Researcher: The target is the tail fiber assembly protein from Proteus terrae.

Target sequence: MIFFSKTENGFFDTDAHKYELPHDVVEIDETSYKNIISQHKNYGFLISSNDDGFPILIDTSIEQKKAENISFLSSELDRTEDAIKKLKRVIDRNIATEEERQHFDDLEVYSIELMRVRNQDGFPLKATFPNLPAWFK

Starting minibinder: SEEEIKELMEVIRELRELEKETGVEEMQPIFGKDGIEVNVPIPVPDAKSYKDYLQRYTIKVEEGESLEEFIERLRKVREKMKKAVEKLRR

Co-folded model of the target and the binder:
Amino acid sequence: MIFFSKTENGFFDTDAHKYELPHDVVEIDETSYKNIISQHKNYGFLISSNDDGFPILIDTSIEQKKAENISFLSSELDRTEDAIKKLKRVIDRNIATEEERQHFDDLEVYSIELMRVRNQDGFPLKATFPNLPAWFK
Amino acid sequence: SEEEIKELMEVIRELRELEKETGVEEMQPIFGKDGIEVNVPIPVPDAKSYKDYLQRYTIKVEEGESLEEFIERLRKVREKMKKAVEKLRR
Repeated sequence: MIFFSKTENGFFDTDAHKYELPHDVVEIDETSYKNIISQHKNYGFLISSNDDGFPILIDTSIEQKKAENISFLSSELDRTEDAIKKLKRVIDRNIATEEERQHFDDLEVYSIELMRVRNQDGFPLKATFPNLPAWFK
Repeated sequence: SEEEIKELMEVIRELRELEKETGVEEMQPIFGKDGIEVNVPIPVPDAKSYKDYLQRYTIKVEEGESLEEFIERLRKVREKMKKAVEKLRR
């Protein structure tokens, strides 16, 4: 018999293994199990659960795009903040060159625009990132 | 043994907690007739493209491998994932 556990997010074949099943298992017929596993392995669908604890298929490409946008935003904020911190030292001591002042101003604007990306309609699936200052590769 | 299965499930739960910090929920343990397998997404902190942000592994019990050996392999994966997640927080 095939069981699915929402808490473990896993499938358990009791004919193949002997173990104590999670408390929240639901029984899955073999035809449904084979279809779900086939969709997962052959087409890259992800397996989640509905409110009743039964397995459902969801599209992995949506989750991947969300993860990529979140990762990019976090990385850009982190490196921009580090660069601002370094430039602020010379700004605060009034010894910055004209170039350093311009770079600081560019990064301050970039940082503000980055922080606003989270507020865009459809974020994180949709994201429009600000233009990178050409000198900040 | 039941004790080894309990230990295995604890490692899987720890990996799932780390997975929550990646932005996806993909982990799916399968205790099937062909053996035990776990898919694990691990962030790549220095990926050259953000399309390559996650490296996805299917870790399956190998022929001749004991459950204790499989658990130890999974613990090494946990440590790799822990390091990758920590780098994301920077």

Modeller: All structures and outcomes here are computed, and no measurement has confirmed whether a mutation strengthens or weakens binding.

Researcher: What does R13K+E37L do, in the binder's first helix and second strand?

Modeller: It is predicted to be neutral. The binder gives up salt bridges from Arg13 to target Glu8 and from Glu37 to target Lys41. The pose shifts, and new contacts with target Ile37 and His40 may compensate. The starting design remains the baseline.

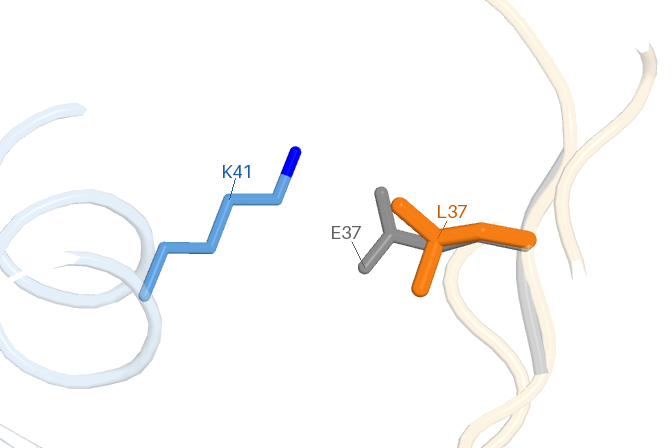
E37L near target Lys41, with the old binder laid onto the new pose, the old side chain gray, the new one orange and target residues blue. In every panel, a dashed line is a polar contact in that particular model; some don't hold up in repeat predictions, and the text doesn't count them.

Researcher: And P29L+I30A, in the first strand?

Modeller: That is expected to hurt. Binder Pro29 sits against target Gly10 and shares backbone hydrogen bonding with Phe11, while binder Ile30 only grazes the target. The variant has no reliably predicted placement, so neither mutation can be singled out.

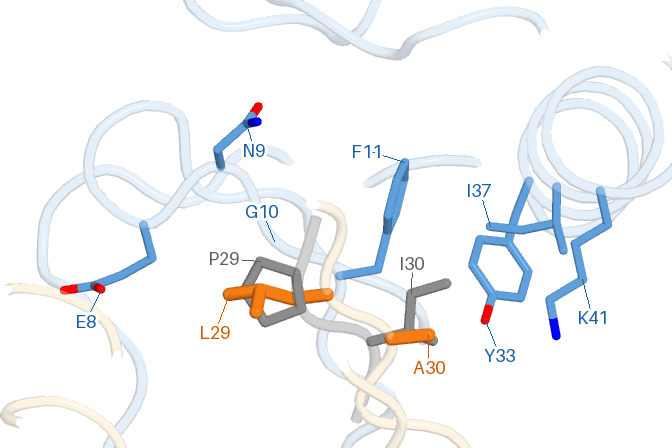
P29L+I30A laid onto the earlier pose, with target Glu8 to Phe11, Tyr33, Ile37 and Lys41.

Researcher: What about V24H, in the loop before that strand?

Modeller: It is predicted to be neutral. Binder Val24 rests on target Ala67, whereas the more polar histidine finds no lasting partner. That small hydrophobic contact seems dispensable.

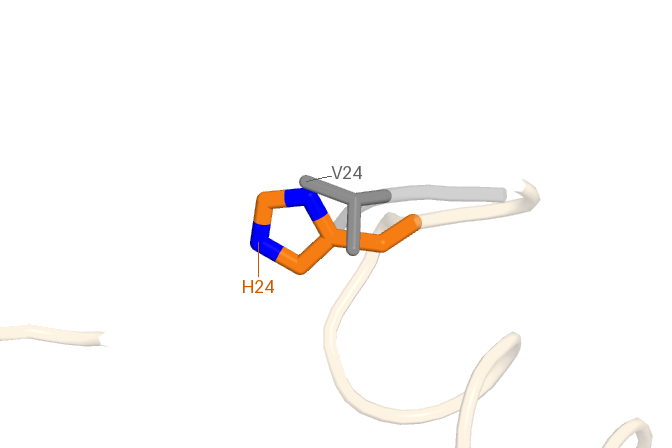
V24H with the old binder laid onto the new pose and no target residue close enough to draw.

Researcher: How does R16E+I36P fare?

Modeller: The pair is predicted to be deleterious, and the complex can no longer be modelled with confidence. In the baseline, binder Arg16 hydrogen-bonds to the backbone of target Thr7 and Glu8, and binder Ile36 lies against target His17. Glutamate cannot donate those bonds, and proline could distort the second strand, so either might be responsible.

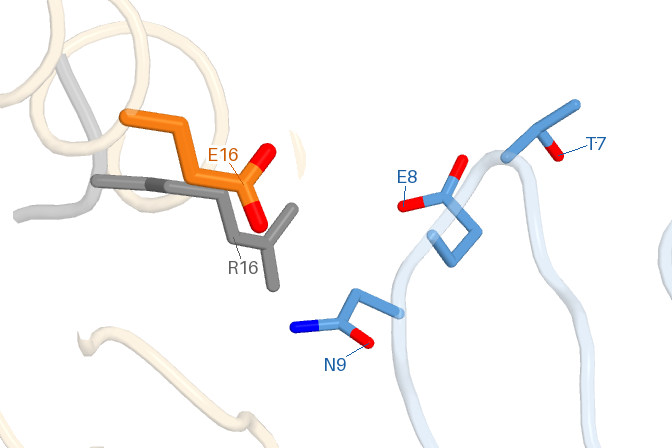
R16E beside target Thr7, Glu8 and Asn9.

Researcher: What happens with P29S alone?

Modeller: It is expected to help, and it becomes the baseline. Binder Ser29 loses proline's contact with target Gly10, but its backbone now bonds to target Asn9 as well as Phe11. Proline has no backbone NH to donate, so replacing it probably lets the binder and target strands pair more fully.

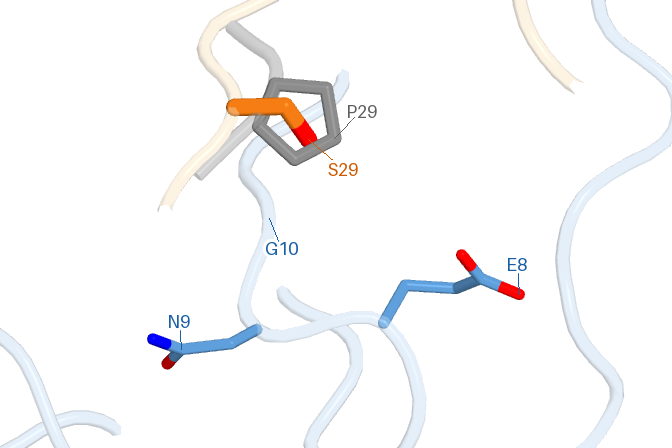
P29S beside target Glu8, Asn9 and Gly10.

Researcher: And the charge reversal D52K, in a binder loop?

Modeller: This is predicted to be deleterious. Neither side chain holds on to the target. Binder Arg13 loses its salt bridge to target Glu8, but losing that was tolerated in the first step, so the contacts leave the result unexplained.

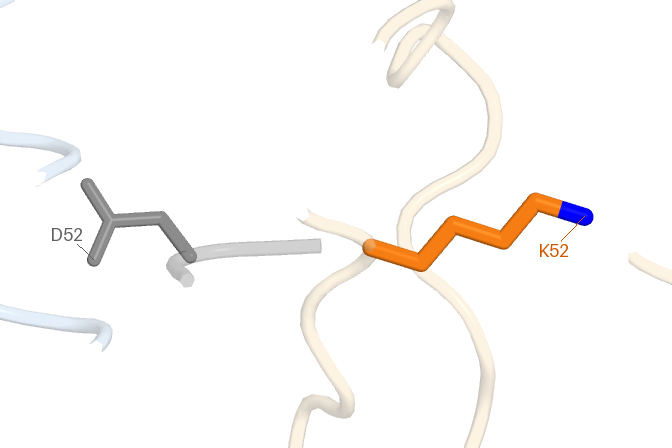
D52K with the old binder laid onto the new pose and no target residue near enough to show.

Researcher: What does M9R do in the first helix?

Modeller: It is predicted to be beneficial and is carried forward. Binder Met9 leans on target Phe12. Arginine instead forms a salt bridge with target Glu8, hydrogen-bonds to the Glu20 backbone and lies against Pro22. A long, positive side chain appears to suit this acidic patch. Binder Glu2 also reaches target Tyr19 and the Glu20 backbone, though that brings like charges close.

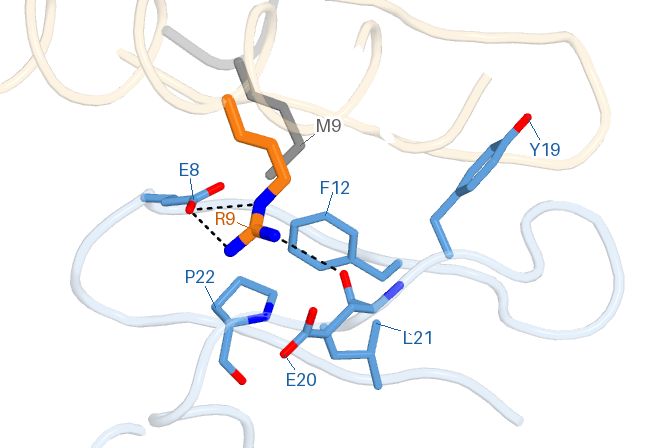
M9R among target Glu8, Phe12 and Tyr19 to Pro22.

Researcher: How about Q28F+K82R, in the first strand and second helix?

Modeller: Together they are expected to help, and both join the baseline. Binder Gln28 touches target Asn9 and hydrogen-bonds to His40. Phenylalanine trades that bond for packing against target Asn9, His40 and Ile47, a site that plausibly welcomes a broad nonpolar ring. Binder position 82 has no lasting target contact either way, making Phe28 the likelier contributor, although this step does not separate them.

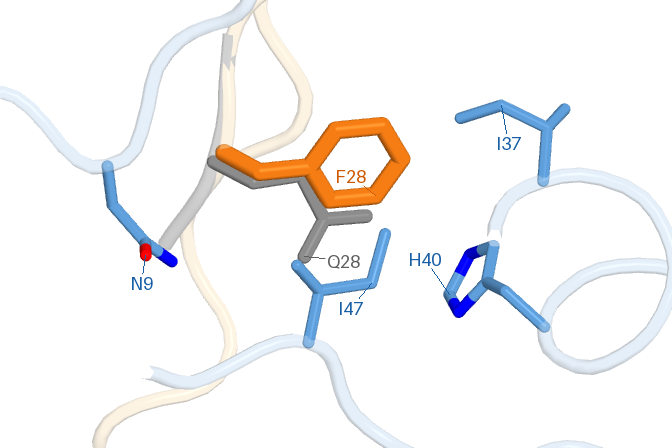
Q28F among target Asn9, Ile37, His40 and Ile47.

Researcher: What about trimming the first strand with I30V?

Modeller: The step is predicted to be neutral. Both side chains only brush target Phe11, Tyr33 and Ile37. Valine keeps the beta-branched shape that suits a strand, and the missing carbon seems to matter little.

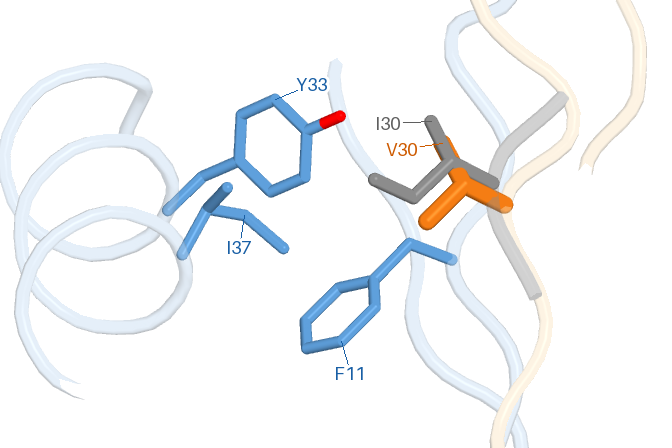
I30V near target Phe11, Tyr33 and Ile37.

Researcher: And R13K on its own?

Modeller: It is expected to make little difference. By now binder Arg13 merely rests against target Glu8, and lysine lets go. Binder Arg9 and Arg16 also shed some contacts, yet position 13 looks peripheral.

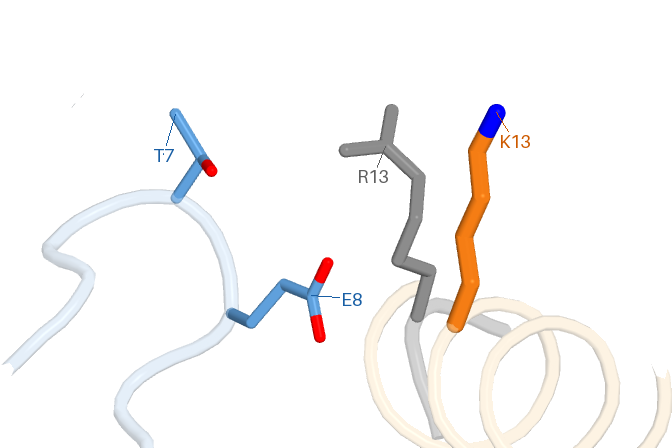
R13K near target Thr7 and Glu8.

Researcher: Does E25H, in the loop, change anything?

Modeller: It is predicted to be neutral. Binder residue 25 hydrogen-bonds to target Glu63 through its backbone, which histidine does just as glutamate did. That probably explains the tolerance.

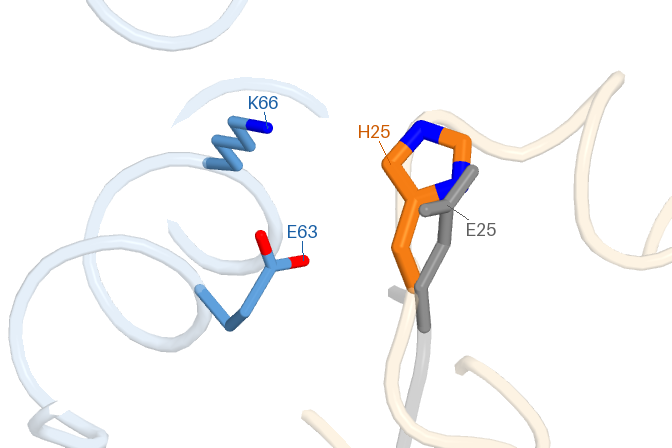
E25H beside target Glu63 and Lys66.

Researcher: What about F31L, in the first strand?

Modeller: That is expected to hurt. Binder residue 31 keeps its backbone bonds to target Phe11 and Asp13 and its contact with Phe12, but leucine touches target Tyr19 instead of His17. A flat aromatic ring likely fits this cluster of rings better. Binder Glu2 also loses its bond to the target Glu20 backbone.

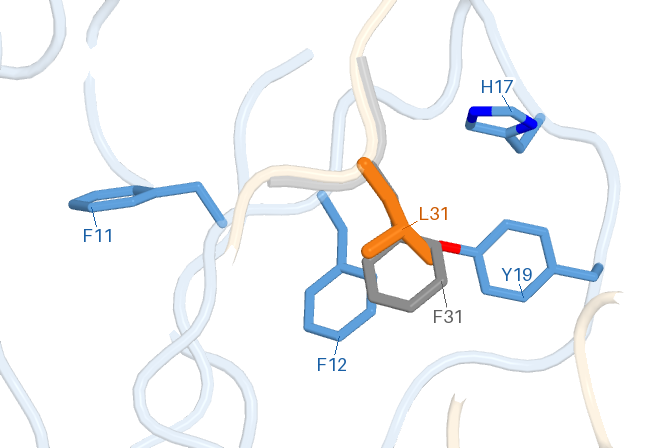
F31L among target Phe11, Phe12, His17 and Tyr19.

Researcher: How does S29I compare with the serine?

Modeller: It is predicted to be neutral, so serine stays. Isoleucine preserves the backbone bonds to target Asn9 and Phe11, supporting the idea that the earlier gain came from removing proline. Since a bulky side chain fits, leucine's size alone is unlikely to explain the P29L+I30A result.

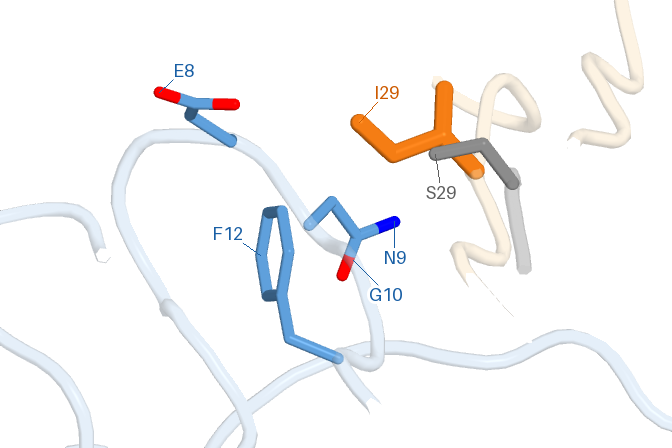
S29I beside target Glu8, Asn9, Gly10 and Phe12.

Researcher: And G32I, just past that strand?

Modeller: It is expected to hurt a great deal. Binder Gly32 only skims target Asp13 and Ala16. Isoleucine adds packing against target Asp13 and Tyr33 and a backbone bond to His17, while binder Glu2 and Arg9 lose some contacts. The loop may need glycine's small size or its freedom to adopt unusual backbone angles, which extra contacts cannot replace.

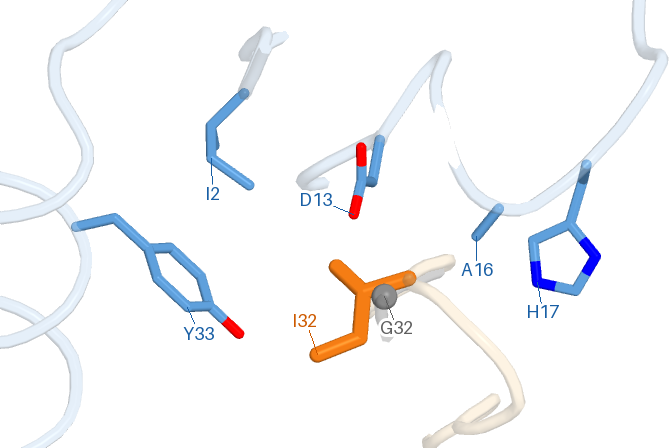
G32I among target Ile2, Asp13, Ala16, His17 and Tyr33.

Researcher: What does M27Y+L88W do, in the loop and second helix?

Modeller: The combination is predicted to be deleterious. Binder Tyr27 keeps methionine's backbone bond to target Asn9. Binder Leu88 touches target Ile70, and tryptophan extends that to Arg118 and Phe123. However, binder Phe28 loses target Asn9 and binder Lys33 loses its salt bridge to target Asp15. Either large ring might disturb the fit.

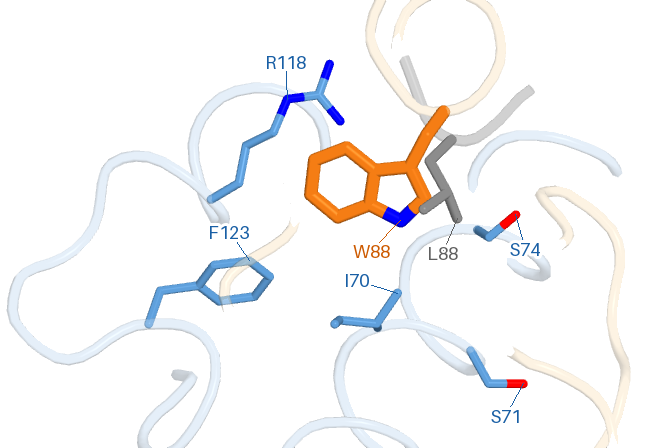
L88W near target Ile70, Ser71, Ser74, Arg118 and Phe123.

Researcher: How about R9Y+M27H?

Modeller: This pair is expected to hurt. Binder Tyr9 retains contact with target Glu8, Glu20 and Pro22 and adds Phe12 and His17, but cannot form arginine's salt bridge to Glu8. Binder His27 keeps the backbone bond to target Asn9, though neighbouring Phe28 again loses that residue. The missing charge is a plausible cause, but so is the change at position 27.

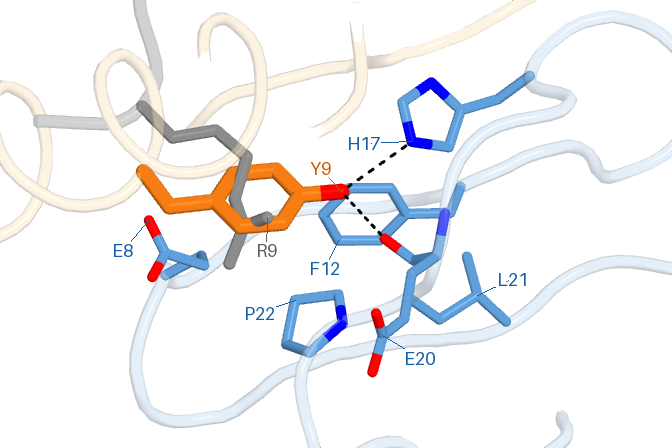
R9Y among target Glu8, Phe12, His17 and Glu20 to Pro22.

Researcher: And S1Y+F28E, at the binder's N-terminus and first strand?

Modeller: That is predicted to be strongly deleterious. Binder Tyr1 settles against target Tyr19, which serine hardly reached. Binder Glu28 touches and hydrogen-bonds to target His40 but gives up the ring's contacts with Asn9 and Ile47. Putting a charge in this partly nonpolar site is the likelier problem, though the mutations are not separated.

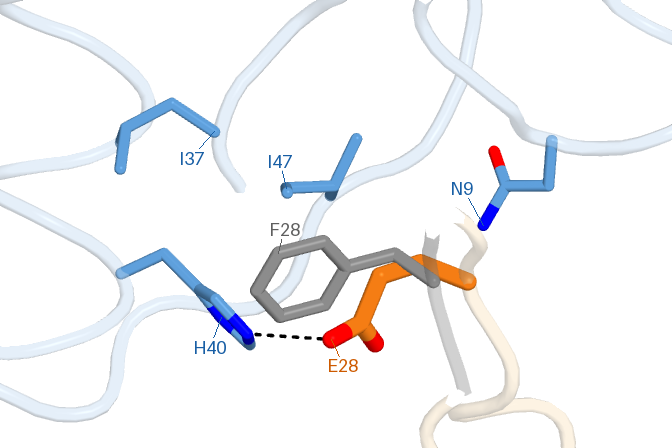
F28E near target Asn9, Ile37, His40 and Ile47.

Researcher: What about V24I in the loop?

Modeller: It is predicted to be neutral and is not kept. Isoleucine extends valine's contact with target Ala67 to Lys66 and Ile70, while binder Lys33 loses its salt bridge to target Asp13. As with histidine, the side chain at position 24 seems to count for little.

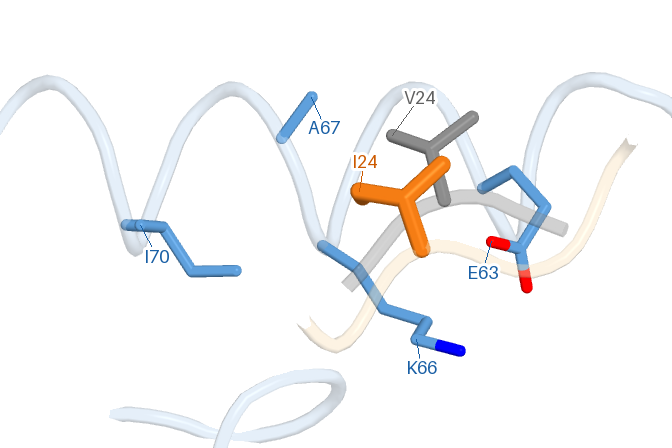
V24I beside target Glu63, Lys66, Ala67 and Ile70.

Researcher: Which design comes out best overall?

Modeller: The one carrying M9R+Q28F+P29S+K82R. It is predicted to bind much better than the starting design, and its interface is modelled with confidence.

Final sequence: SEEEIKELREVIRELRELEKETGVEEMFSIFGKDGIEVNVPIPVPDAKSYKDYLQRYTIKVEEGESLEEFIERLRKVREKMRKAVEKLRR

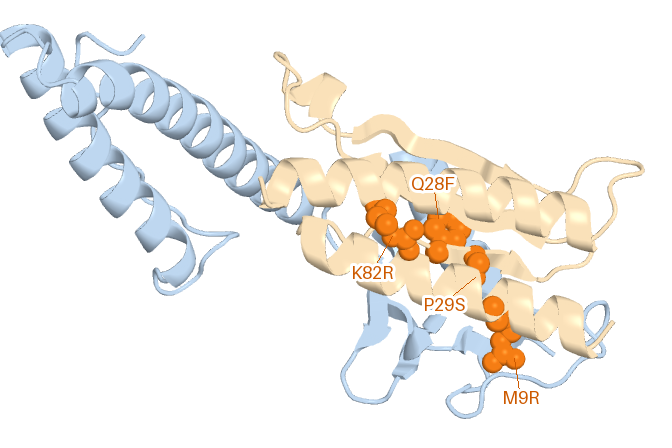
The final complex, with the target pale blue, the binder pale orange and side chains that differ from the start as orange spheres.

Researcher: So what does this target want from a binder?

Modeller: The predictions favor a binder strand that pairs with target Asn9, Phe11 and Asp13. Binder position 29 does best with a free backbone NH, as serine or isoleucine provides. Phenylalanine is favored at 31, against target Phe12 and His17, and probably at 28, against His40 and Ile47. Glycine is preferred at 32.

On the first helix, the predictions favor arginine at 9 for target Glu8 and the Glu20 backbone. Arg16 looks worth keeping for its bonds to the target backbone, although it only changed as part of a pair. Binder positions 13, 24, 25 and 30 tolerate the single mutations tried.

The predictions argue against proline at 29, leucine at 31, bulk at 32 and lysine at 52. With less certainty, since these came in pairs, they also discourage an acid at 16 or 28, proline at 36 and a ring at 27. Adding bulk simply to touch more of the target brings no predicted gain at 24, 32 or 88.